Substitutions in a Minibinder Against an OB-Fold Protein

The target is an OB-fold domain-containing protein from Sphingomonadaceae: MDDAQGLSPIAAGLWAEGPPPRLIGGRKANGEIVFPLPDEPLQPLERVELSPTGTLWSWTSQEFQPKPPFSGPEPFEPFLLGYIELANEVIVESRIVGTSIDRLKLGMPMRLVIVAFDDHRSTYAFRPEQPA

The starting binder has 64 residues: MKKEYRAEVTLRDAEDGEEYRNIYLSASSAEEAIRHAERILRWHFERYGFGEYDEIEIRAIELN

Modelled complex:
């Protein structure tokens, strides 16, 4: 079962379709990269496709439903958030999928995947690179 | 020189009490770990919005 097959992207312009899919960022004149590419940038940005792989720079888990005000799925399910360092010096926040807390290691290689956000939409996530 | 840390975050709201989070990261010192955790929290609050918190306390624990 392909979790994202046939689903509409959660937002336009977040990633370029693959294979492999790639996040879409913006490069400033000084070479700095931002993600996502803003709708109305304050300066000209060059559209760039980012590395489909990176390393786990940091992570946290949301194990309990946040205090109000909040909105989220019901019933609440704990999830993993990661901060993935892409080779070009941008760090992106992403859900981590395809693993569990006890298998995470800082610095581990990570790969971009497109997953279901709900029954109708897809979004990006990162997962550990799997052994061949 | 990099070490692994657990940044233990306590978020306090005078009206709603305490919320806890652990952030796992690499840093060369506890002070650097705290600064990384502060940056992550600021980014997270800006993206998701946040409730009112009167105090944020971060303690960095070096992992062996």
């Amino acid at each position: 079962m392909d979790d994202a097959q046939g689903l509409s992207p959660i937002a336009a312009g977040l990633w370029a379709e693959g294979p492999p899919p790639r996040l879409i960022g913006g490069r400033k004149a000084n070479g700095e990269i931002v993600f996502p590419l803003p709708d109305e940038p304050l300066q000209p940005l060059e559209r760039v496709e980012l590395s489909p792989t990176g390393t786990l720079w940091s992570w946290t888990s949301q194990e309990f439903q946040p205090k109000p005000p909040f909105s989220g799925p019901e019933p609440f399910e704990p999830f993993l958030l990661g901060y993935i360092e892409l080779a070009n010096e941008v760090i992106v926040e992403s859900r981590i999928v395809g693993t569990s807390i006890d298998r995470l290691k800082l610095g581990m290689p990570m790969r971009l995947v497109i997953v279901a956000f709900d029954d109708h939409r897809s979004t990006y996530a990162f997962r550990p690179e799997q052994p061949a | 020189m990099k070490k692994e840390y657990r940044a233990e975050v306590t978020l306090r709201d005078a009206e709603d009490g305490e919320e806890y989070r652990n952030i796992y990261l690499s840093a060369s010192s506890a002070e650097e770990a705290i600064r990384h955790a502060e940056r992550i929290l600021r980014w997270h609050f800006e993206r998701y919005g946040f409730g009112e918190y009167d105090e944020i306390e971060i303690r960095a624990i070096e992992l062996n």

The binder's second strand pairs with the target's strand at Ser58, Trp59 and Thr60. Its helix lies over target Trp57, Tyr83 and Glu93, and its loops meet target Lys67. All structures and binding effects here are computed predictions, not experimental findings.

Every substitution is in the binder. Each mutant is built on the current lead, initially the starting design, and replaces it only if predicted to bind better.

The first mutant changes isoleucine 40 to glutamine and glutamate 52 to leucine. Helical Ile40 rests on target Trp57 and Tyr83, while loop residue Glu52 has a backbone hydrogen bond with target Lys67. The complex is predicted to hold less tightly than the current lead's. No reliable pose emerges, though a polar amide may suit that aromatic patch poorly.

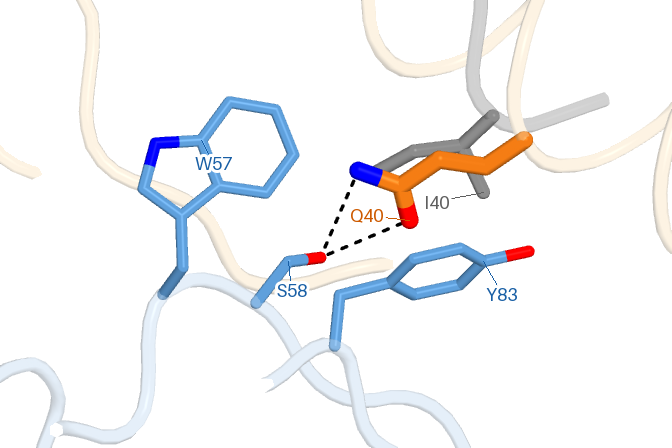
Isoleucine 40 to glutamine, with the old side chain gray, the new one orange, and target Trp57, Ser58 and Tyr83 blue. Only one of the repeated predictions is pictured each time, with dashes for its possible hydrogen bonds; the discussion ignores those that don't recur across predictions.

Asparagine 22 to threonine alters a strand residue that makes a backbone hydrogen bond with target Thr60. Predicted affinity sinks below the current lead's. The binder cannot be placed with confidence, so the cause is unclear.

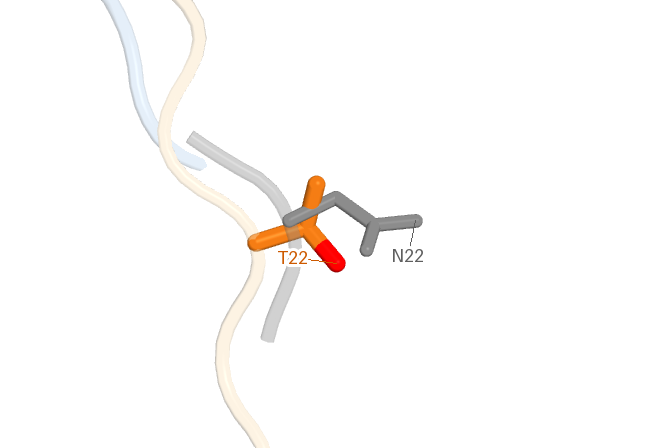
Asparagine 22 to threonine, with no target residue near enough to draw.

Next come glutamate 4 to arginine and tyrosine 24 to phenylalanine. Glu4, on the first strand, touches target Leu106; Tyr24 makes backbone hydrogen bonds with target Ser58 and Trp59 and lies against the latter. This mutant ranks below the current lead for predicted binding. Without a dependable pose, neither substitution can be singled out.

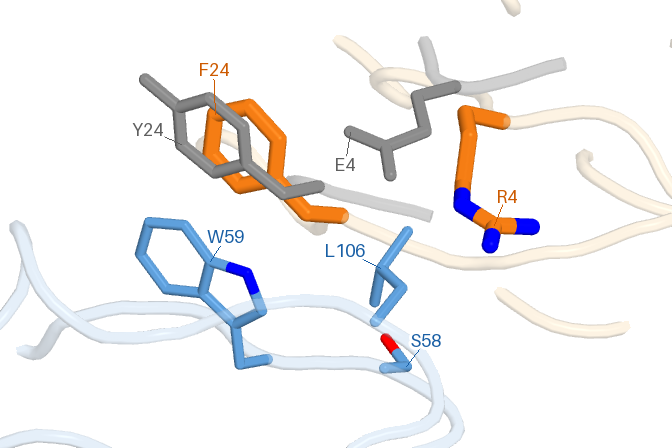
Tyrosine 24 to phenylalanine and glutamate 4 to arginine, with target Ser58, Trp59 and Leu106.

Glutamate 4 to aspartate shortens the side chain touching target Leu106. The modelled complex seems just as tightly bound. Aspartate keeps the contact and the charge, suggesting that the extra length is dispensable.

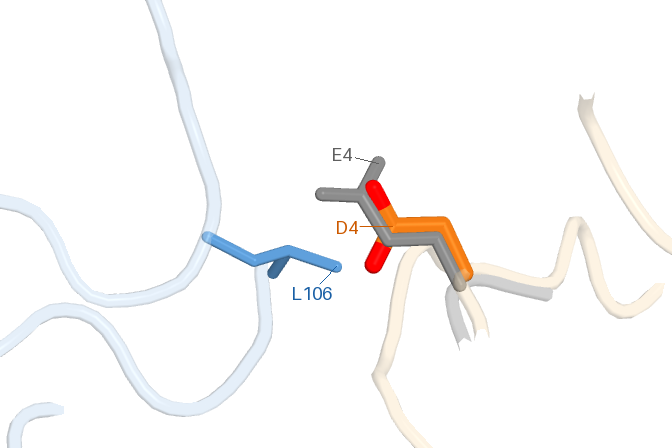
Glutamate 4 to aspartate, beside target Leu106.

Asparagine 22 to serine and tyrosine 24 to glutamine alter the residues paired with target Ser58 through Thr60. This binder is expected to engage less tightly than the current lead. Its pose is uncertain, but the results so far suggest that side chains matter here even though the hydrogen bonds involve the backbone.

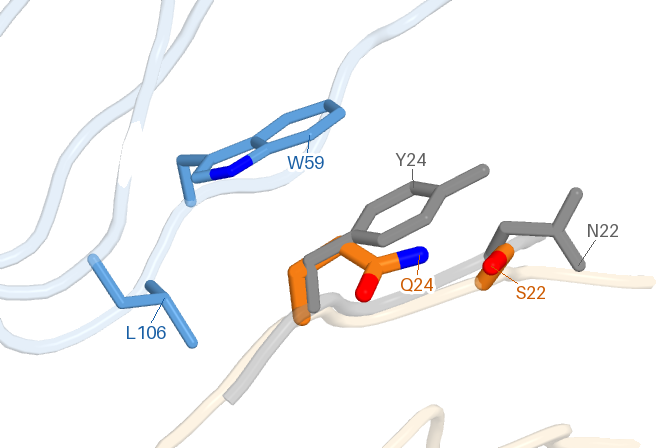
Tyrosine 24 to glutamine and asparagine 22 to serine, with target Trp59 and Leu106.

Glutamate 19 to arginine reverses the charge of a second-strand residue that grazes target Gln62 and Lys67. Predicted binding moves sharply upward, and this mutant becomes the current lead. Arg19 lies against target Phe64, and binder Glu15 gains a salt bridge to Lys67. Arginine's flat, cationic tip suits aromatic rings, which plausibly explains the gain.

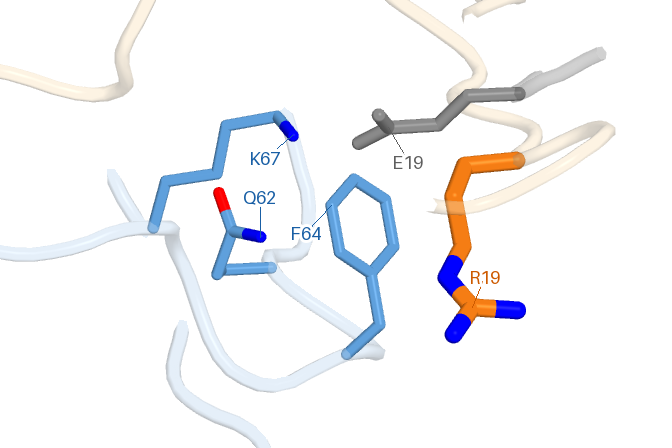
Glutamate 19 to arginine, with target Gln62, Phe64 and Lys67.

Isoleucine 23 to alanine trims a strand residue that only brushes target Ser58, Trp59 and Thr60. The complex is predicted to hold less tightly than the current lead's. Those light contacts persist, while the Glu15 salt bridge disappears. Alanine favors strands less than isoleucine does and may weaken the binder's fold.

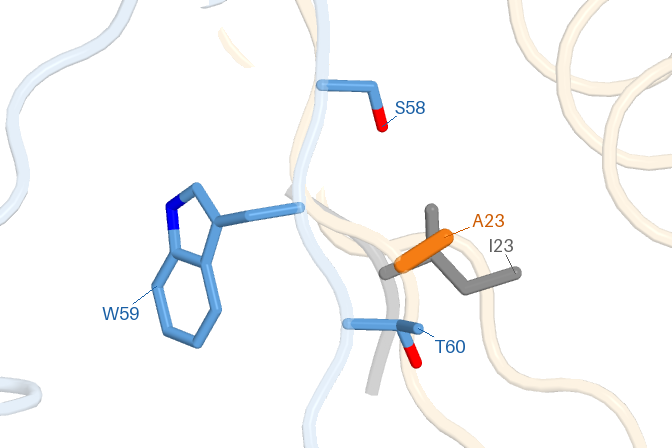
Isoleucine 23 to alanine, with target Ser58, Trp59 and Thr60.

The next mutant changes glutamate 15 to aspartate and leucine 25 to phenylalanine. Glu15 bridges from a loop to target Lys67; strand residue Leu25 skims target Trp57, Ser58 and Leu106. Predicted affinity falls below the current lead's. Phe25 settles against Ser58, but Asp15 has no stable partner and binder Asp16 loses its bridge to Lys67. The lost charge pairing may outweigh the added packing.

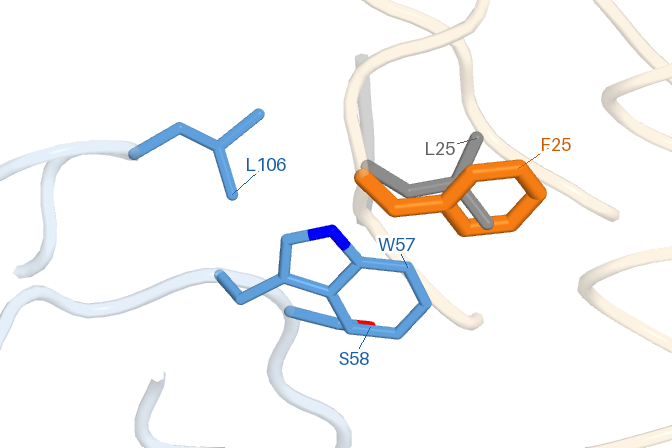
Leucine 25 to phenylalanine, with target Trp57, Ser58 and Leu106.

Aspartate 16 to glutamate lengthens a loop residue salt-bridged to target Lys67. The mutant ranks equally with the current lead for predicted binding. Glu16 now simply rests against Lys67 and binder Glu15 loses its bridge, while binder Glu52 gains a backbone hydrogen bond to that lysine. The loops apparently have alternative ways to hold it.

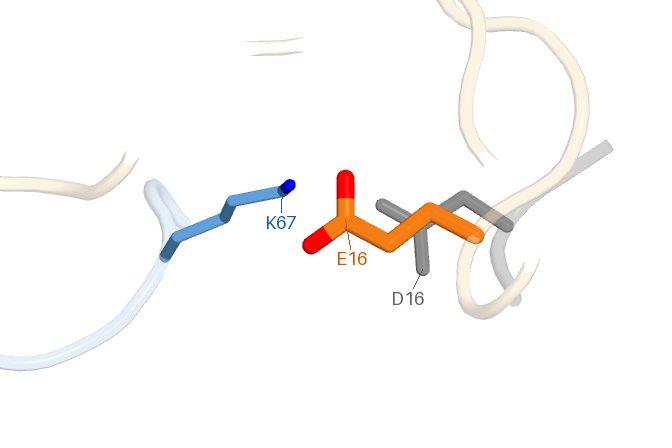
Aspartate 16 to glutamate, beside target Lys67.

Glycine 49 to serine adds a side chain to a loop in faint contact with target Lys67, Pro68 and Pro69. The modelled complex seems as tightly bound as before. Contact stays marginal, so a small side chain probably fits without contributing.

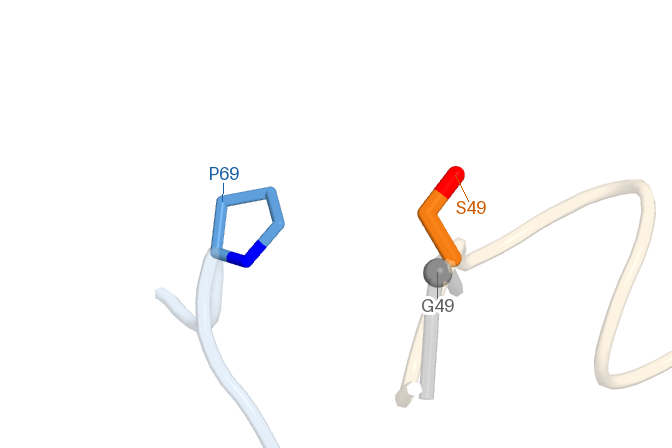
Glycine 49 to serine, beside target Pro69.

Glutamate 4 to arginine returns, now with tyrosine 20 to glycine. Glu4 touches target Leu106, and strand residue Tyr20 grazes target Phe64. This binder is predicted to engage less tightly than the current lead. The contacts are unchanged and offer no explanation. Glycine may loosen the strand, although Arg4 could also be responsible.

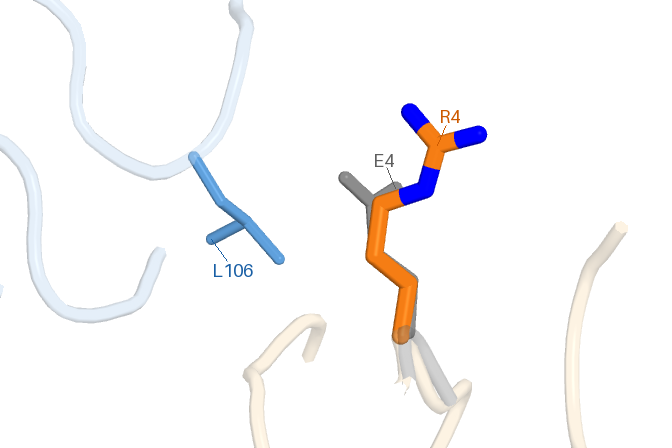
Glutamate 4 to arginine, beside target Leu106.

Serine 26 to threonine is paired with isoleucine 40 to methionine. Ser26, on the second strand, brushes target Leu106, and Ile40 sits on target Trp57 and Tyr83. Computed binding moves downward. Thr26 makes only light contacts, while Met40 keeps Tyr83 but leaves Trp57 for target Trp59 and Thr60. Target Ser58 gains packing from binder Leu25 and loses its backbone hydrogen bond with binder Tyr24, so the longer methionine may disturb the strand pairing.

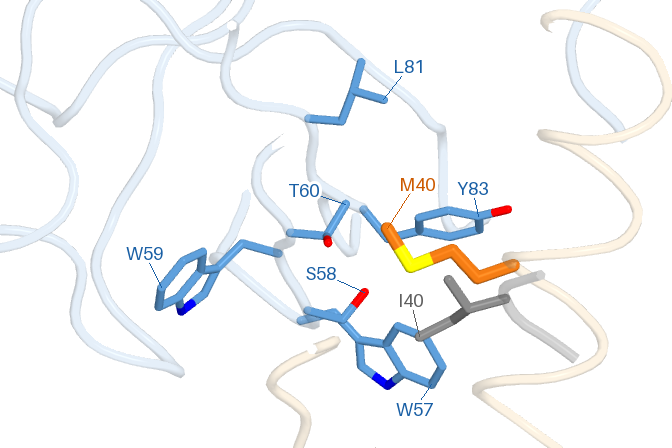
Isoleucine 40 to methionine, with target residues including Trp57, Trp59, Thr60 and Tyr83.

Tyrosine 24 to glutamate and tyrosine 53 to histidine replace a strand residue lying on target Trp59 and a loop residue lying on target Lys67. The complex is predicted to hold far less tightly than the current lead's. Glu24 keeps the backbone bonds and packing, but His53 has no lasting contact. Binder Leu11 gains target Phe64, while the Glu15 bridge and binder Trp43's contact with target Tyr83 vanish. A carboxylate probably covers tryptophan poorly, and the looser hold on Lys67 may add to the cost.

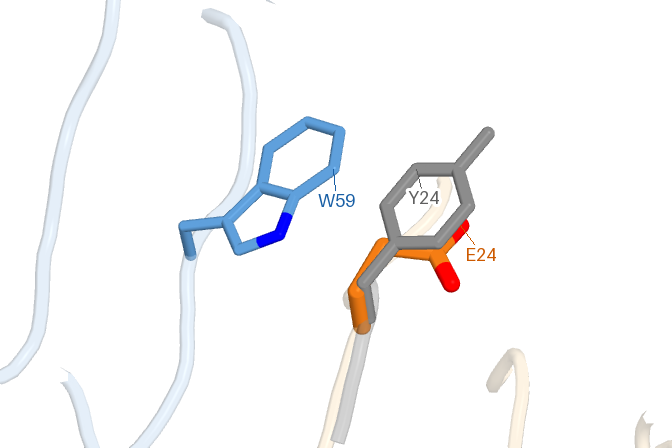
Tyrosine 24 to glutamate, beside target Trp59.

Leucine 25 to asparagine puts a polar group where the strand skims target Trp57, Ser58 and Leu106. Predicted affinity stays level with the current lead's. The same faint contacts remain, suggesting that leucine adds little here.

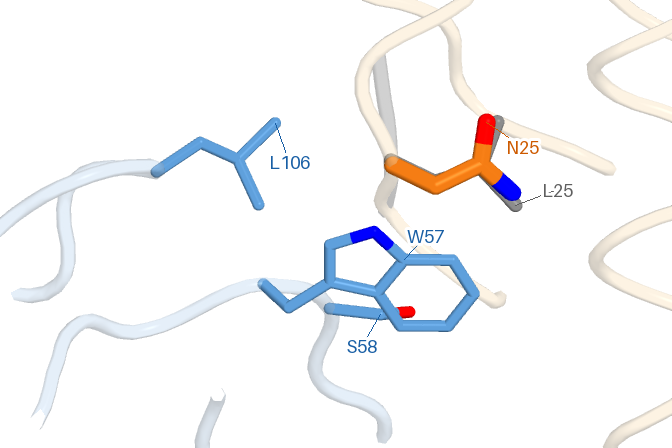
Leucine 25 to asparagine, with target Trp57, Ser58 and Leu106.

Arginine 21 to lysine and serine 26 to asparagine both fall on the second strand. Arg21 touches target Thr60 and hydrogen-bonds to target Gln62; Ser26 just reaches target Leu106. The mutant ranks higher for predicted binding and becomes the current lead. Lys21 retains the hydrogen bond, and Asn26 sits against Leu106. That closer fit may help, although neither substitution is tested alone.

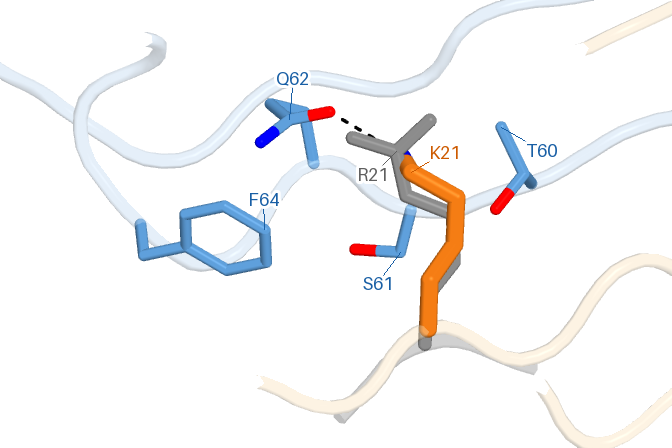
Arginine 21 to lysine, with target Thr60, Ser61, Gln62 and Phe64.

Histidine 36 to leucine comes with phenylalanine 50 to glycine. Helical His36 lies on target Trp57, whereas loop residue Phe50 has no consistent target contact. The modelled complex seems more tightly bound, and both substitutions join the current lead. Leu36 stays on Trp57, Gly50 grazes target Lys67, Pro68 and Pro69, and the Glu15 bridge is lost. Leucine may suit the nonpolar ring better, or glycine may let the loop approach.

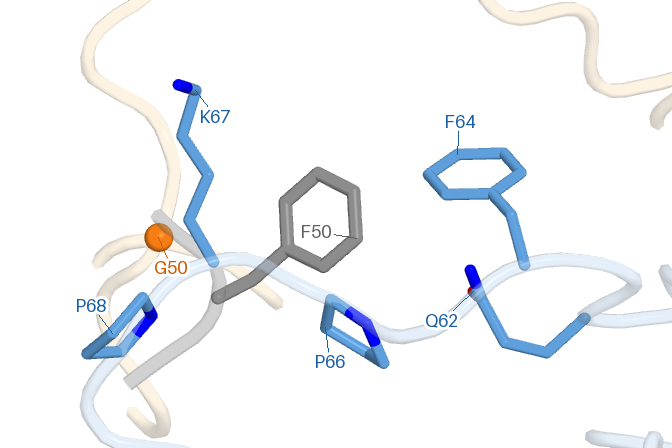
Phenylalanine 50 to glycine, with target Gln62, Phe64, Pro66, Lys67 and Pro68.

Isoleucine 40 to valine and isoleucine 61 to valine each remove a carbon. Ile40 contacts target Trp57 and Tyr83; Ile61, on the third strand, has no regular target partner. This binder is expected to engage as tightly as the current lead. Val40 preserves both contacts, probably because it remains branched and nonpolar, and Val61 stays uninvolved.

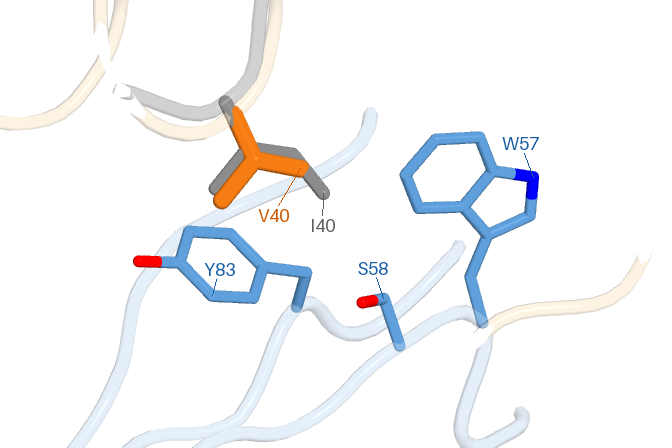
Isoleucine 40 to valine, with target Trp57, Ser58 and Tyr83.

The best design carries Arg19, Lys21, Asn26, Leu36 and Gly50. It has a confidently modelled interface and is predicted to bind far better than the starting design: MKKEYRAEVTLRDAEDGERYKNIYLNASSAEEAIRLAERILRWHFERYGGGEYDEIEIRAIELN

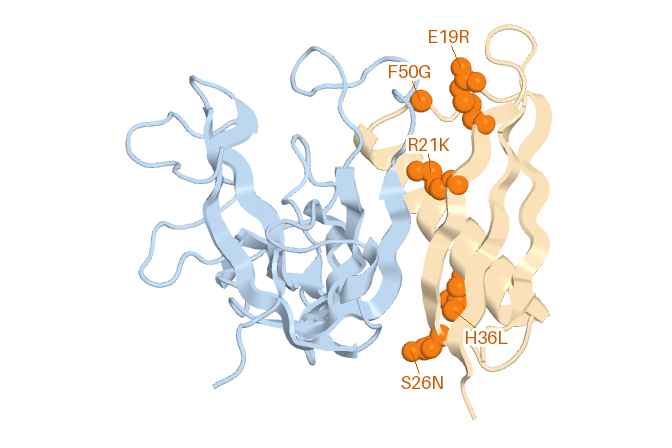
The final complex, with the target pale blue, the binder pale orange, and side chains that differ from the start as orange spheres.

The predictions favor a binder strand that pairs with target Ser58 through Thr60 and retains Asn22, Ile23 and Tyr24. Along it, they favor arginine at 19 against target Phe64, the clearest single gain, and lysine at 21 donating a hydrogen bond to target Gln62 together with asparagine at 26 against target Leu106. On the helix, they favor nonpolar cover for target Trp57: leucine at 36 (tested only with Gly50), isoleucine or valine at 40, and the unvaried Trp43. Target Lys67 is held by the binder's acidic Asp13 and Asp16 and aromatic Tyr53, while the Glu15 bridge appears dispensable.

The predictions disfavor threonine at binder position 22 and alanine at 23. On the evidence of paired substitutions only, they also argue against replacing Tyr20, Tyr24 or Tyr53, against glutamine or methionine at 40, against arginine at 4, and against combining Asp15 with Phe25.